# Mutating an antibody Fv against ribosomal protein uL29

The starting design was an antibody Fv set against a largely helical face of bacterial uL29, a protein of the large ribosomal subunit. Every structure and binding effect described here came from computer prediction, and none was measured.

Target sequence: MNADELRSLEVVDLEAKVKALEEDLFKVRFQHATAQLSDTSKIGKAKRLLARARTLLAERKAAAAS

Starting design: VH: EVKLQESGPGLVAPSQSLSITCTVSGFSLTDYDVNWVRQPPGKGLEWLGMIDDDGDAYYNSALKSRLSISKDNSKSQVFLKMNSLQTDDTARYYCARFLVLDENKLTTYWGQGTSVTVSS VL: DIELTQSPASLAVSLGQRATISCRASKSLTGFSSKFMFWYQQKPGQPPKLLIYLVSNRASGVPDRFWGSGSGTDFTLNIHPVEEEDAATYYCQHLGIDYTTFGAGTKLEIK

Predicted starting complex, target first:
């Protein structure tokens, strides 16, 4: 899912997506830590997507509070 | 053999900065995370932060404004810096590696820790 | 972030009896991260020693009298039968994706 797709989500769905991305990153990091990950580029991709989703969620929460 | 060893100043004055070095061997910092944990005398364990294999650092939210974690992969060293020390920062400081798979079981590796006293 | 509340803070148990130590998470742990509860034993002057990983698995060299269980918000460490060498402080730990947290500890004393 790219940045535009993330922006199209309602806040509730964006919160759920952030949780799913956290789970995905955790799985990939665990596989890496236990030497079970052959494609380490997955870590970087997962990190960037999660960071984008978290930033977008924080921006929307800040806008809602104002 | 995996080893972690902390080296720090021992005694630091209040309001000064703390710098501790964790020297590792038996694994590469490009492959694994390193965590910092402290323990005040007679008290519990407190996680301070970690630095991952990519060099991204993560911090205990309560302490984030005072902490900096960095590393030098080529020297096998991880660095902890903490600013604006108070007497309640007196503790034993550990570096540790979590989530280590050894013979199909998880384990952890901890350094011996280094004692830091902030005298008032 | 998740906070862990251990109870009791201290516990005195007779040799051969059962010690039960509780660790409660401030939010229900679900999904993949729910497995990432760990227990440590620490004796004075030593770094912590891993006892239990992923809720219920014993680390290498840990005797069968130690076992862990739990899910959601409620996790326990059990020691039965308690032996002299078990006098120590015990910590639970949750290992999250970009944080970790420890309980405040439970000191076990032998009566």
């Amino acid at each position: 899912m790219n940045a535009d797709e993330l922006r199209s989500l309602e806040v509730v769905d964006l919160e759920a997506k952030v949780k799913a991305l956290e789970e995905d990153l955790f799985k990939v990091r665990f596989q890496h830590a236990t030497a079970q990950l052959s494609d380490t580029s997955k870590i970087g991709k997962a990190k960037r997507l999660l960071a984008r989703a978290r930033t977008l969620l924080a921006e929307r929460k800040a806008a809602a509070a104002s | 053999e995996v080893k972690l060893q902390e080296s720090g100043p021992g005694l630091v004055a209040p309001s000064q900065s703390l710098s501790i070095t964790c020297t590792v061997s038996g694994f590469s910092l490009t492959d694994y995370d390193v965590n910092w944990v402290r323990q005040p005398p007679g008290k519990g364990l407190e996680w301070l932060g970690m630095i991952d294999d990519d060099g991204d650092a993560y911090y205990n939210s309560a302490l984030k404004s005072r902490l900096s974690i960095s590393k030098d992969n080529s020297k096998s060293q991880v660095f902890l810096k903490m600013n604006s020390l108070q007497t309640d920062d007196t503790a034993r400081y550990y570096c540790a590696r979590f989530l280590v798979l050894d013979e199909n079981k998880l384990t952890t590796y901890w350094g011996q820790g280094t004692s830091v006293t902030v005298s008032s | 972030d998740i906070e862990l509340t251990q109870s009791p803070a201290s516990l005195a148990v007779s040799l051969g009896q059962r010690a039960t130590i509780s660790c409660r998470a401030s939010k229900s742990l679900t999904g993949f991260s729910s497995k990432f509860m760990f227990w440590y034993q620490q004796k004075p002057g030593q770094p912590p020693k891993l006892l239990i990983y992923l809720v219920s698995n014993r680390a290498s060299g840990v005797p069968d009298r130690f076992w862990g269980s739990g899910s959601g918000t409620d996790f326990t460490l059990n020691i039965h039968p308690v032996e002299e060498e078990d006098a120590a402080t015990y910590y639970c730990q949750h290992l999250g994706i970009d944080y970790t947290t420890f309980g405040a500890g439970t000191k076990l004393e032998i009566k």

Residues are numbered sequentially along each chain, without an antibody numbering scheme.

The light chain covered a hydrophobic patch, with its F32, S33, F36 and I97 gathered around target F26. Heavy-chain L99 and light-chain F32 and F36 lay against target F30. Heavy-chain D33, D52, D54 and D56 formed salt bridges in the region of target R29 and K47, and light-chain D98 paired with target R54. Other heavy-chain loop residues met target H32, A33 and T34.

Each mutant was built on and compared with the template, meaning the best design so far.

## Light-chain G31K

Light-chain G31, in CDR-L1, only grazed target E23. The G31K form was predicted to grip the target about as tightly as the starting design, which remained the template.

The lysine found no stable partner, despite the nearby glutamate. Neighbouring light-chain F32 traded its backbone hydrogen bond to target E23 for packing and lost target F30, while light-chain S33 left target F26. An opposite charge nearby was apparently not enough to make a salt bridge.

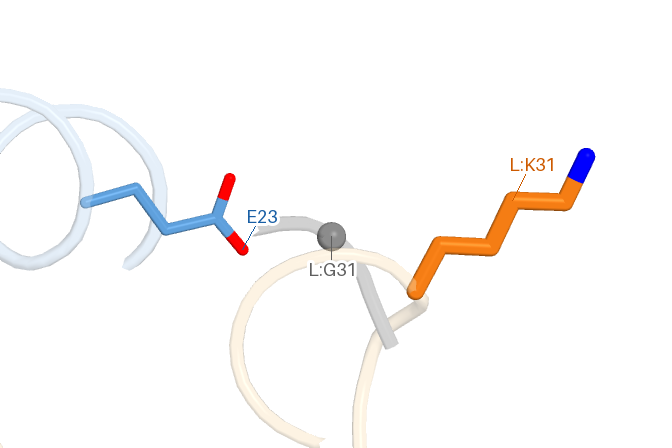
Light-chain G31K beside target E23, with the old side chain in gray, the new one in orange and the target in blue. Each close-up shows one of several predicted models, with close polar atoms joined by dashes; the text counts only contacts that most of the models share.

## Heavy-chain D53F

Heavy-chain D53, in CDR-H2, formed a hydrogen bond to target H32. Compared with the template, D53F produced tighter predicted binding and was carried forward.

The phenylalanine packed against target H32 and I43, and heavy-chain Y58 gained a hydrogen bond to target R29. A ring can cover both a histidine and an aliphatic side chain, and burying that surface was probably worth more than the aspartate's polar contact.

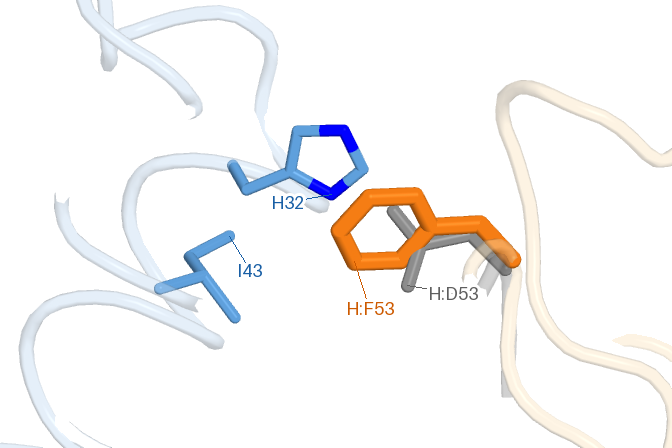
Heavy-chain D53F with target H32 and I43.

## Light-chain F36E

Light-chain F36, in CDR-L1, rested against target F26 and F30. Once F36E was in the sequence, predicted affinity was lower, and the mutation was dropped.

The glutamate reached only target F26. Heavy-chain L106 and light-chain L54 now met target F30, but light-chain F32 lost that ring and its backbone bond to target E23, and light-chain S33 lost target F26. Losing the span between the rings and placing a charge beside them were both plausible costs.

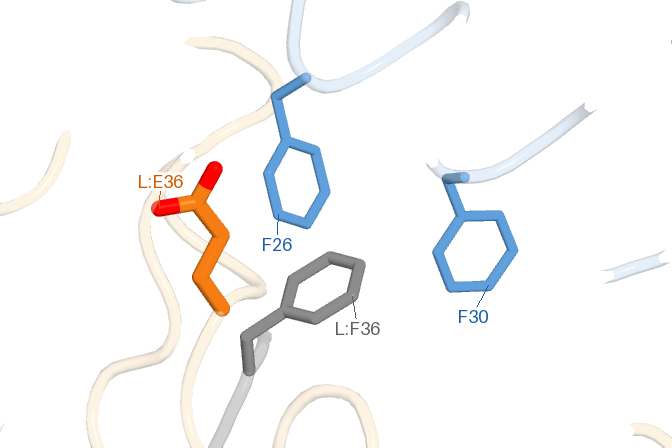
Light-chain F36E with target F26 and F30.

## Heavy-chain D31S

In the current template, heavy-chain D31 of CDR-H1 made only marginal contact with target H32. The D31S form was modelled as holding the target about equally well and was not kept.

The serine made a backbone hydrogen bond to target H32, as the aspartate had in the starting design. Side-chain identity seemed to matter little for this contact.

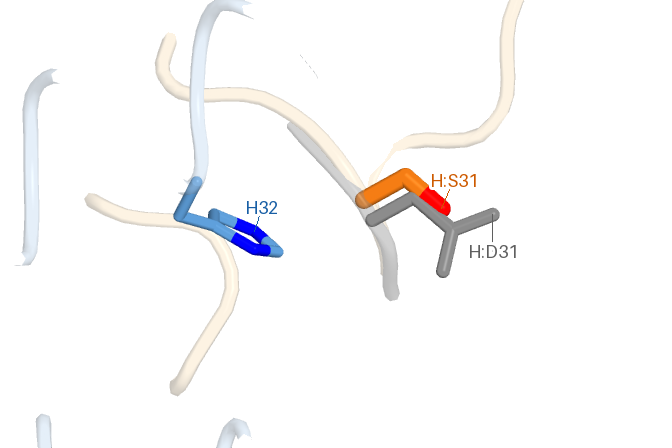
Heavy-chain D31S with target H32.

## Heavy-chain L99I

Heavy-chain L99, in CDR-H3, packed against target F30 and A33. L99I gave predicted binding equivalent to the template's, so leucine stayed.

Isoleucine kept both contacts. The site appeared to accept either branching pattern in a hydrophobic side chain of this size.

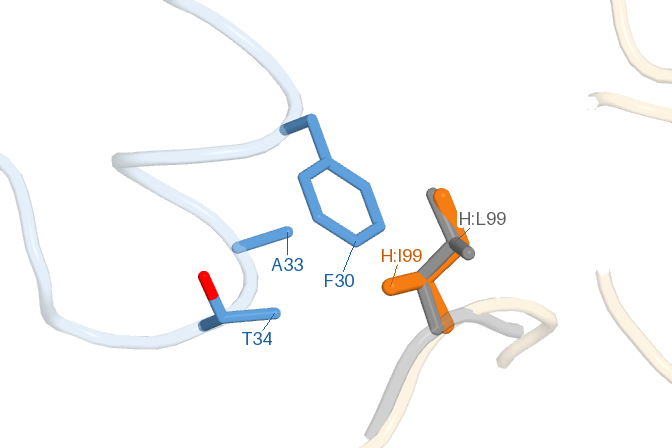
Heavy-chain L99I with target F30, A33 and T34.

## Light-chain G96F

Light-chain G96, in CDR-L3, lay just within reach of target F26. With G96F in place, computed affinity was essentially unchanged, and the template stood.

The new ring packed against target F26, while heavy-chain Y58 lost its hydrogen bond to target R29. These changes may have cancelled, or the already well-covered F26 may have had little more to offer.

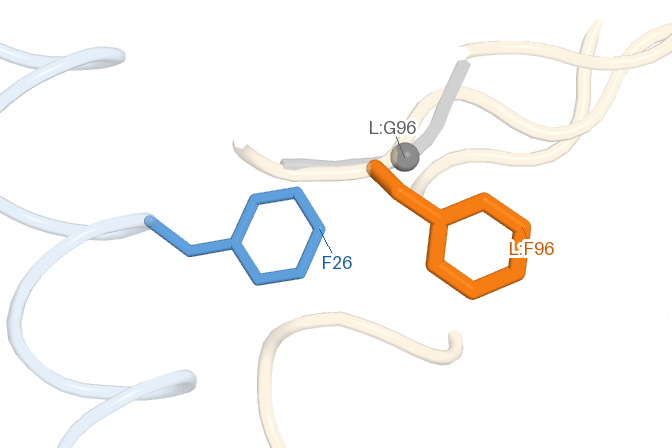
Light-chain G96F with target F26.

## Heavy-chain D52N

Heavy-chain D52, in CDR-H2, formed salt bridges with target R29 and K47. The D52N form was predicted to grip about as tightly as the template and was not adopted.

Asparagine only brushed those residues, and heavy-chain Y58 lost its bond to target R29. Meanwhile, heavy-chain F53 reached target T40, and light-chain I97 gained a backbone hydrogen bond to target R29. These gains, with the remaining aspartates nearby, may have made up for the missing charge.

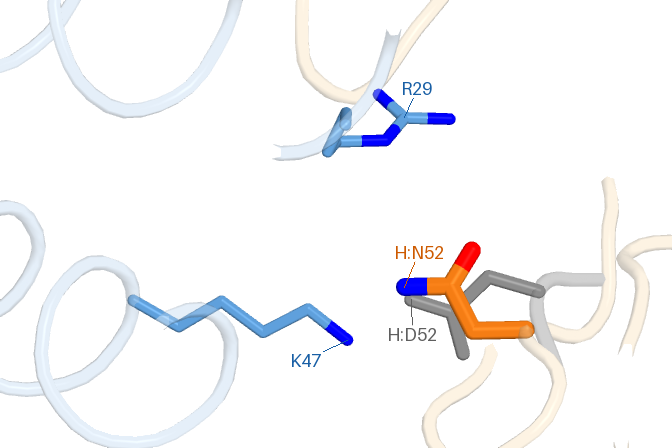
Heavy-chain D52N with target R29 and K47.

## Heavy-chain D54Q

Heavy-chain D54, in the same loop, paired with target K47. Set against the template, D54Q produced similar predicted binding, and aspartate was retained.

Glutamine hydrogen-bonded to the same lysine, and light-chain T30 gained a hydrogen bond to target K19. A neutral polar partner seemed sufficient here, perhaps because heavy-chain D52 and D56 still supplied charge.

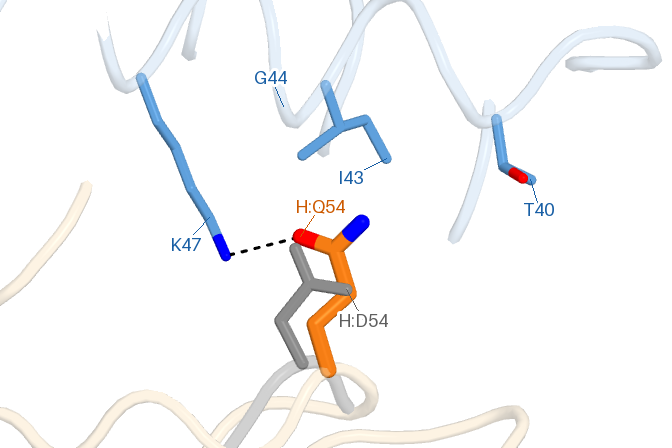
Heavy-chain D54Q with target T40, I43, G44 and K47.

## Heavy-chain F53Y + D54G + L101F

Heavy-chain F53 covered target H32 and I43, heavy-chain D54 paired with target K47, and heavy-chain L101 in CDR-H3 rested on target T34. Once all three mutations were present, predicted affinity fell, and the mutant was discarded.

The complex could not be placed with confidence, so there were no reliable contacts to explain the result. An added hydroxyl, a more flexible loop or a bulkier residue could each have contributed.

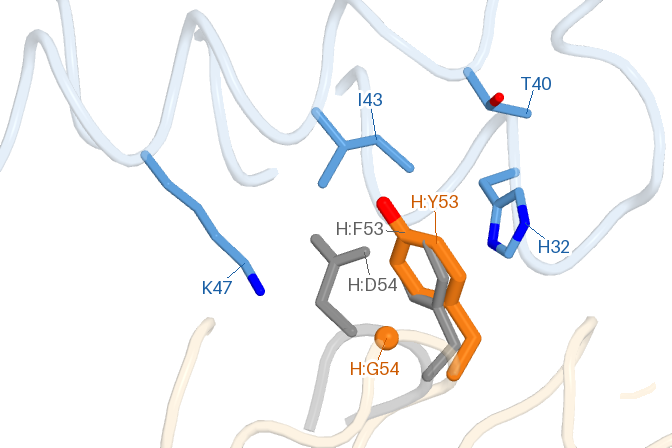
Heavy-chain F53Y + D54G with target H32, T40, I43 and K47.

## Heavy-chain Y32R

Heavy-chain Y32, in CDR-H1, now scarcely touched target A33. The Y32R form was predicted to grip the target more tightly and became the template.

Arginine hydrogen-bonded to the backbone of target H32, and heavy-chain F53 gained packing against target T40. Near the end of a helix, backbone carbonyls often lack partners, which probably suited a long hydrogen-bond donor.

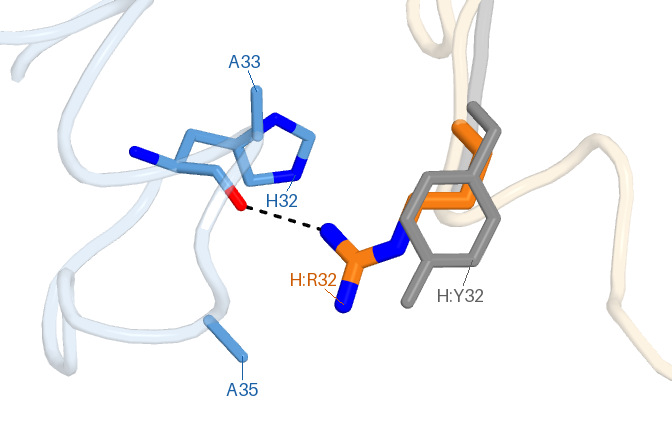
Heavy-chain Y32R with target H32, A33 and A35.

## Light-chain I97L

Light-chain I97, in CDR-L3, lay against target E22, L25 and F26. Relative to the template, I97L produced tighter modelled binding and was kept.

Leucine preserved that packing and added a backbone hydrogen bond to target R29. Moving the side-chain branch away from the backbone may have let the loop settle better. The same bond had appeared in the heavy-chain D52N mutant without a net gain, so it may not be the whole explanation.

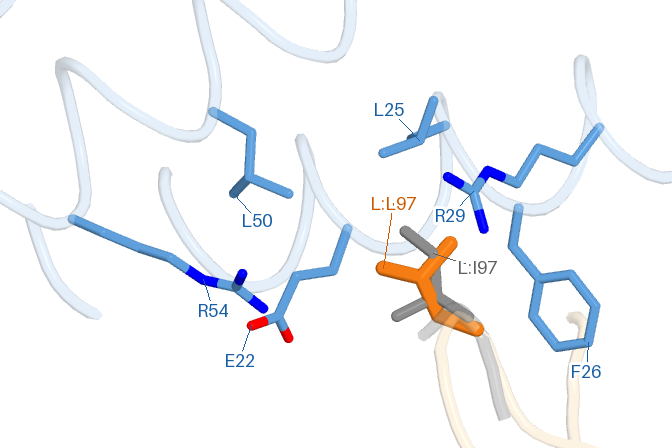
Light-chain I97L with target E22, L25, F26, R29, L50 and R54.

## Light-chain F36V

Light-chain F36 still spanned target F26 and F30. With F36V in the sequence, expected affinity was lower, and the template was retained.

Valine touched only target F26, and light-chain S33 lost that ring. Heavy-chain L106 and light-chain L54 again met target F30. Since uncharged valine fell short as glutamate had, failure to reach both rings was the likely shared problem.

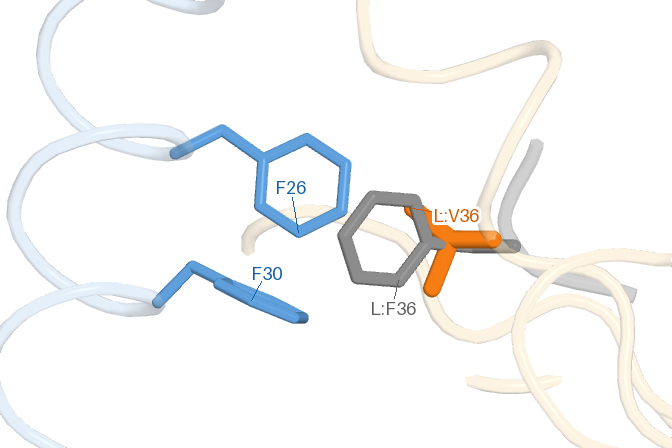
Light-chain F36V with target F26 and F30.

## Light-chain F36M + L95I + D98E

Light-chain F36 contacted target F26 and F30. In CDR-L3, light-chain L95 packed against target F26, and light-chain D98 by now only skimmed target R54. The combined mutant was predicted to hold the target more tightly, and all three mutations entered the template.

Methionine reached both rings, isoleucine largely withdrew from target F26, and glutamate formed a salt bridge with target R54. Glutamate's extra length and methionine's flexible hydrophobic reach were plausible benefits, but none of these mutations was tested alone.

Heavy-chain L106 and light-chain L54 gained target F30, and light-chain S33 lost target F26. Those shifts had also accompanied light-chain F36E and F36V, so they could not by themselves explain the gain.

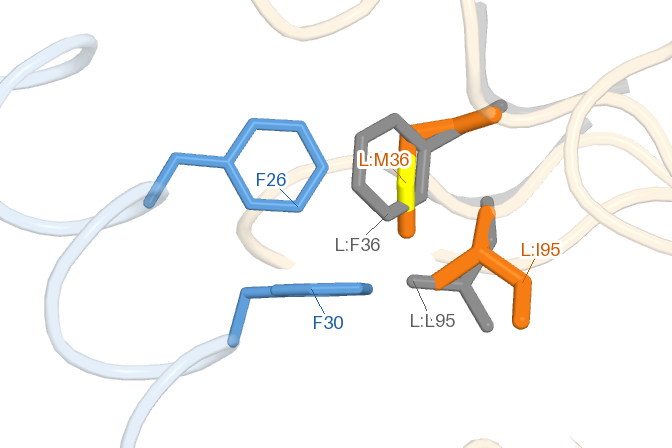
Light-chain F36M + L95I with target F26 and F30.

## Heavy-chain L99S

Heavy-chain L99 still sat against target F30 and A33. Compared with the template, L99S produced looser predicted binding and was set aside.

Serine kept contact with target F30 but lost A33. Given that isoleucine had been tolerated, the position probably needed enough nonpolar bulk to cover both.

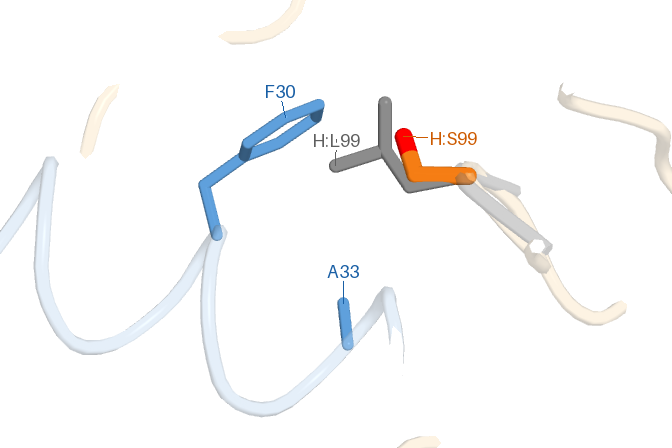
Heavy-chain L99S with target F30 and A33.

## Heavy-chain D52Y + heavy-chain L101F + light-chain F32L

Heavy-chain D52 bridged target R29 and K47, and heavy-chain L101 touched target T34. Light-chain F32 packed against target F26, K27 and F30, with a backbone hydrogen bond to target E23. Once these mutations were in the sequence, computed affinity was lower, and none was kept.

Light-chain L32 and heavy-chain F101 preserved their predecessors' contacts. Heavy-chain Y52 packed against target R29 without the salt bridges, while heavy-chain D54 and D56 gained bridges to that arginine. Heavy-chain Y58 lost target R29, and heavy-chain L106 lost target F30.

Since asparagine had been tolerated at heavy-chain position 52, crowding by tyrosine seemed likelier than lost charge alone. Heavy-chain L101F had also featured in the earlier unfavorable combination, however, and no single mutation could be blamed.

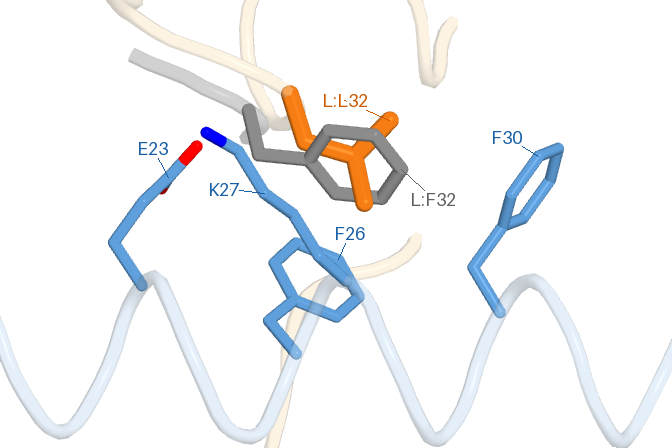
Light-chain F32L with target E23, F26, K27 and F30.

## The final design

The best design carried heavy-chain Y32R + D53F and light-chain F36M + L95I + I97L + D98E. It was predicted to bind far better than the starting design, with a confidently modelled interface.

Final design: VH: EVKLQESGPGLVAPSQSLSITCTVSGFSLTDRDVNWVRQPPGKGLEWLGMIDFDGDAYYNSALKSRLSISKDNSKSQVFLKMNSLQTDDTARYYCARFLVLDENKLTTYWGQGTSVTVSS VL: DIELTQSPASLAVSLGQRATISCRASKSLTGFSSKMMFWYQQKPGQPPKLLIYLVSNRASGVPDRFWGSGSGTDFTLNIHPVEEEDAATYYCQHIGLEYTTFGAGTKLEIK

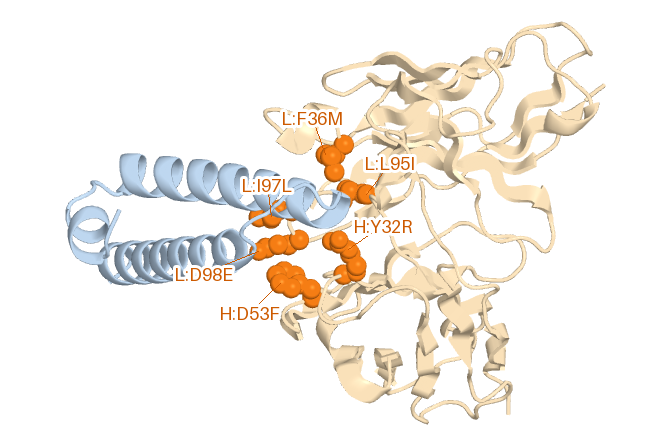
The final complex, with the target in pale blue, the binder in pale orange and side chains that differ from the start as orange spheres.

## What this target wants from a binder

The predictions favored hydrophobic coverage of target F26 and F30. Light-chain F32 covered both, and light-chain position 36 did best with a nonpolar side chain able to span them, either phenylalanine or, within a combination, methionine. Heavy-chain position 99 suited leucine or isoleucine against target F30 and A33. Light-chain position 97 favored leucine beside target E22, L25 and F26.

Around target H32, the predictions favored phenylalanine at heavy-chain position 53, reaching to target I43, and arginine at heavy-chain position 32, bonding to the target backbone.

Target R29 and K47 were served by heavy-chain D52, D54, D56 and Y58, although D52 or D54 could individually become a neutral amide. Glutamate at light-chain position 98 reached target R54, though its separate contribution was unknown.

The predictions argued against short or charged residues at light-chain position 36 and a small polar one at heavy-chain position 99. They gave weaker grounds for avoiding aromatics at heavy-chain positions 52 and 101, which were tested only in combinations. A lysine near target E23 or a further ring against target F26 brought no predicted gain.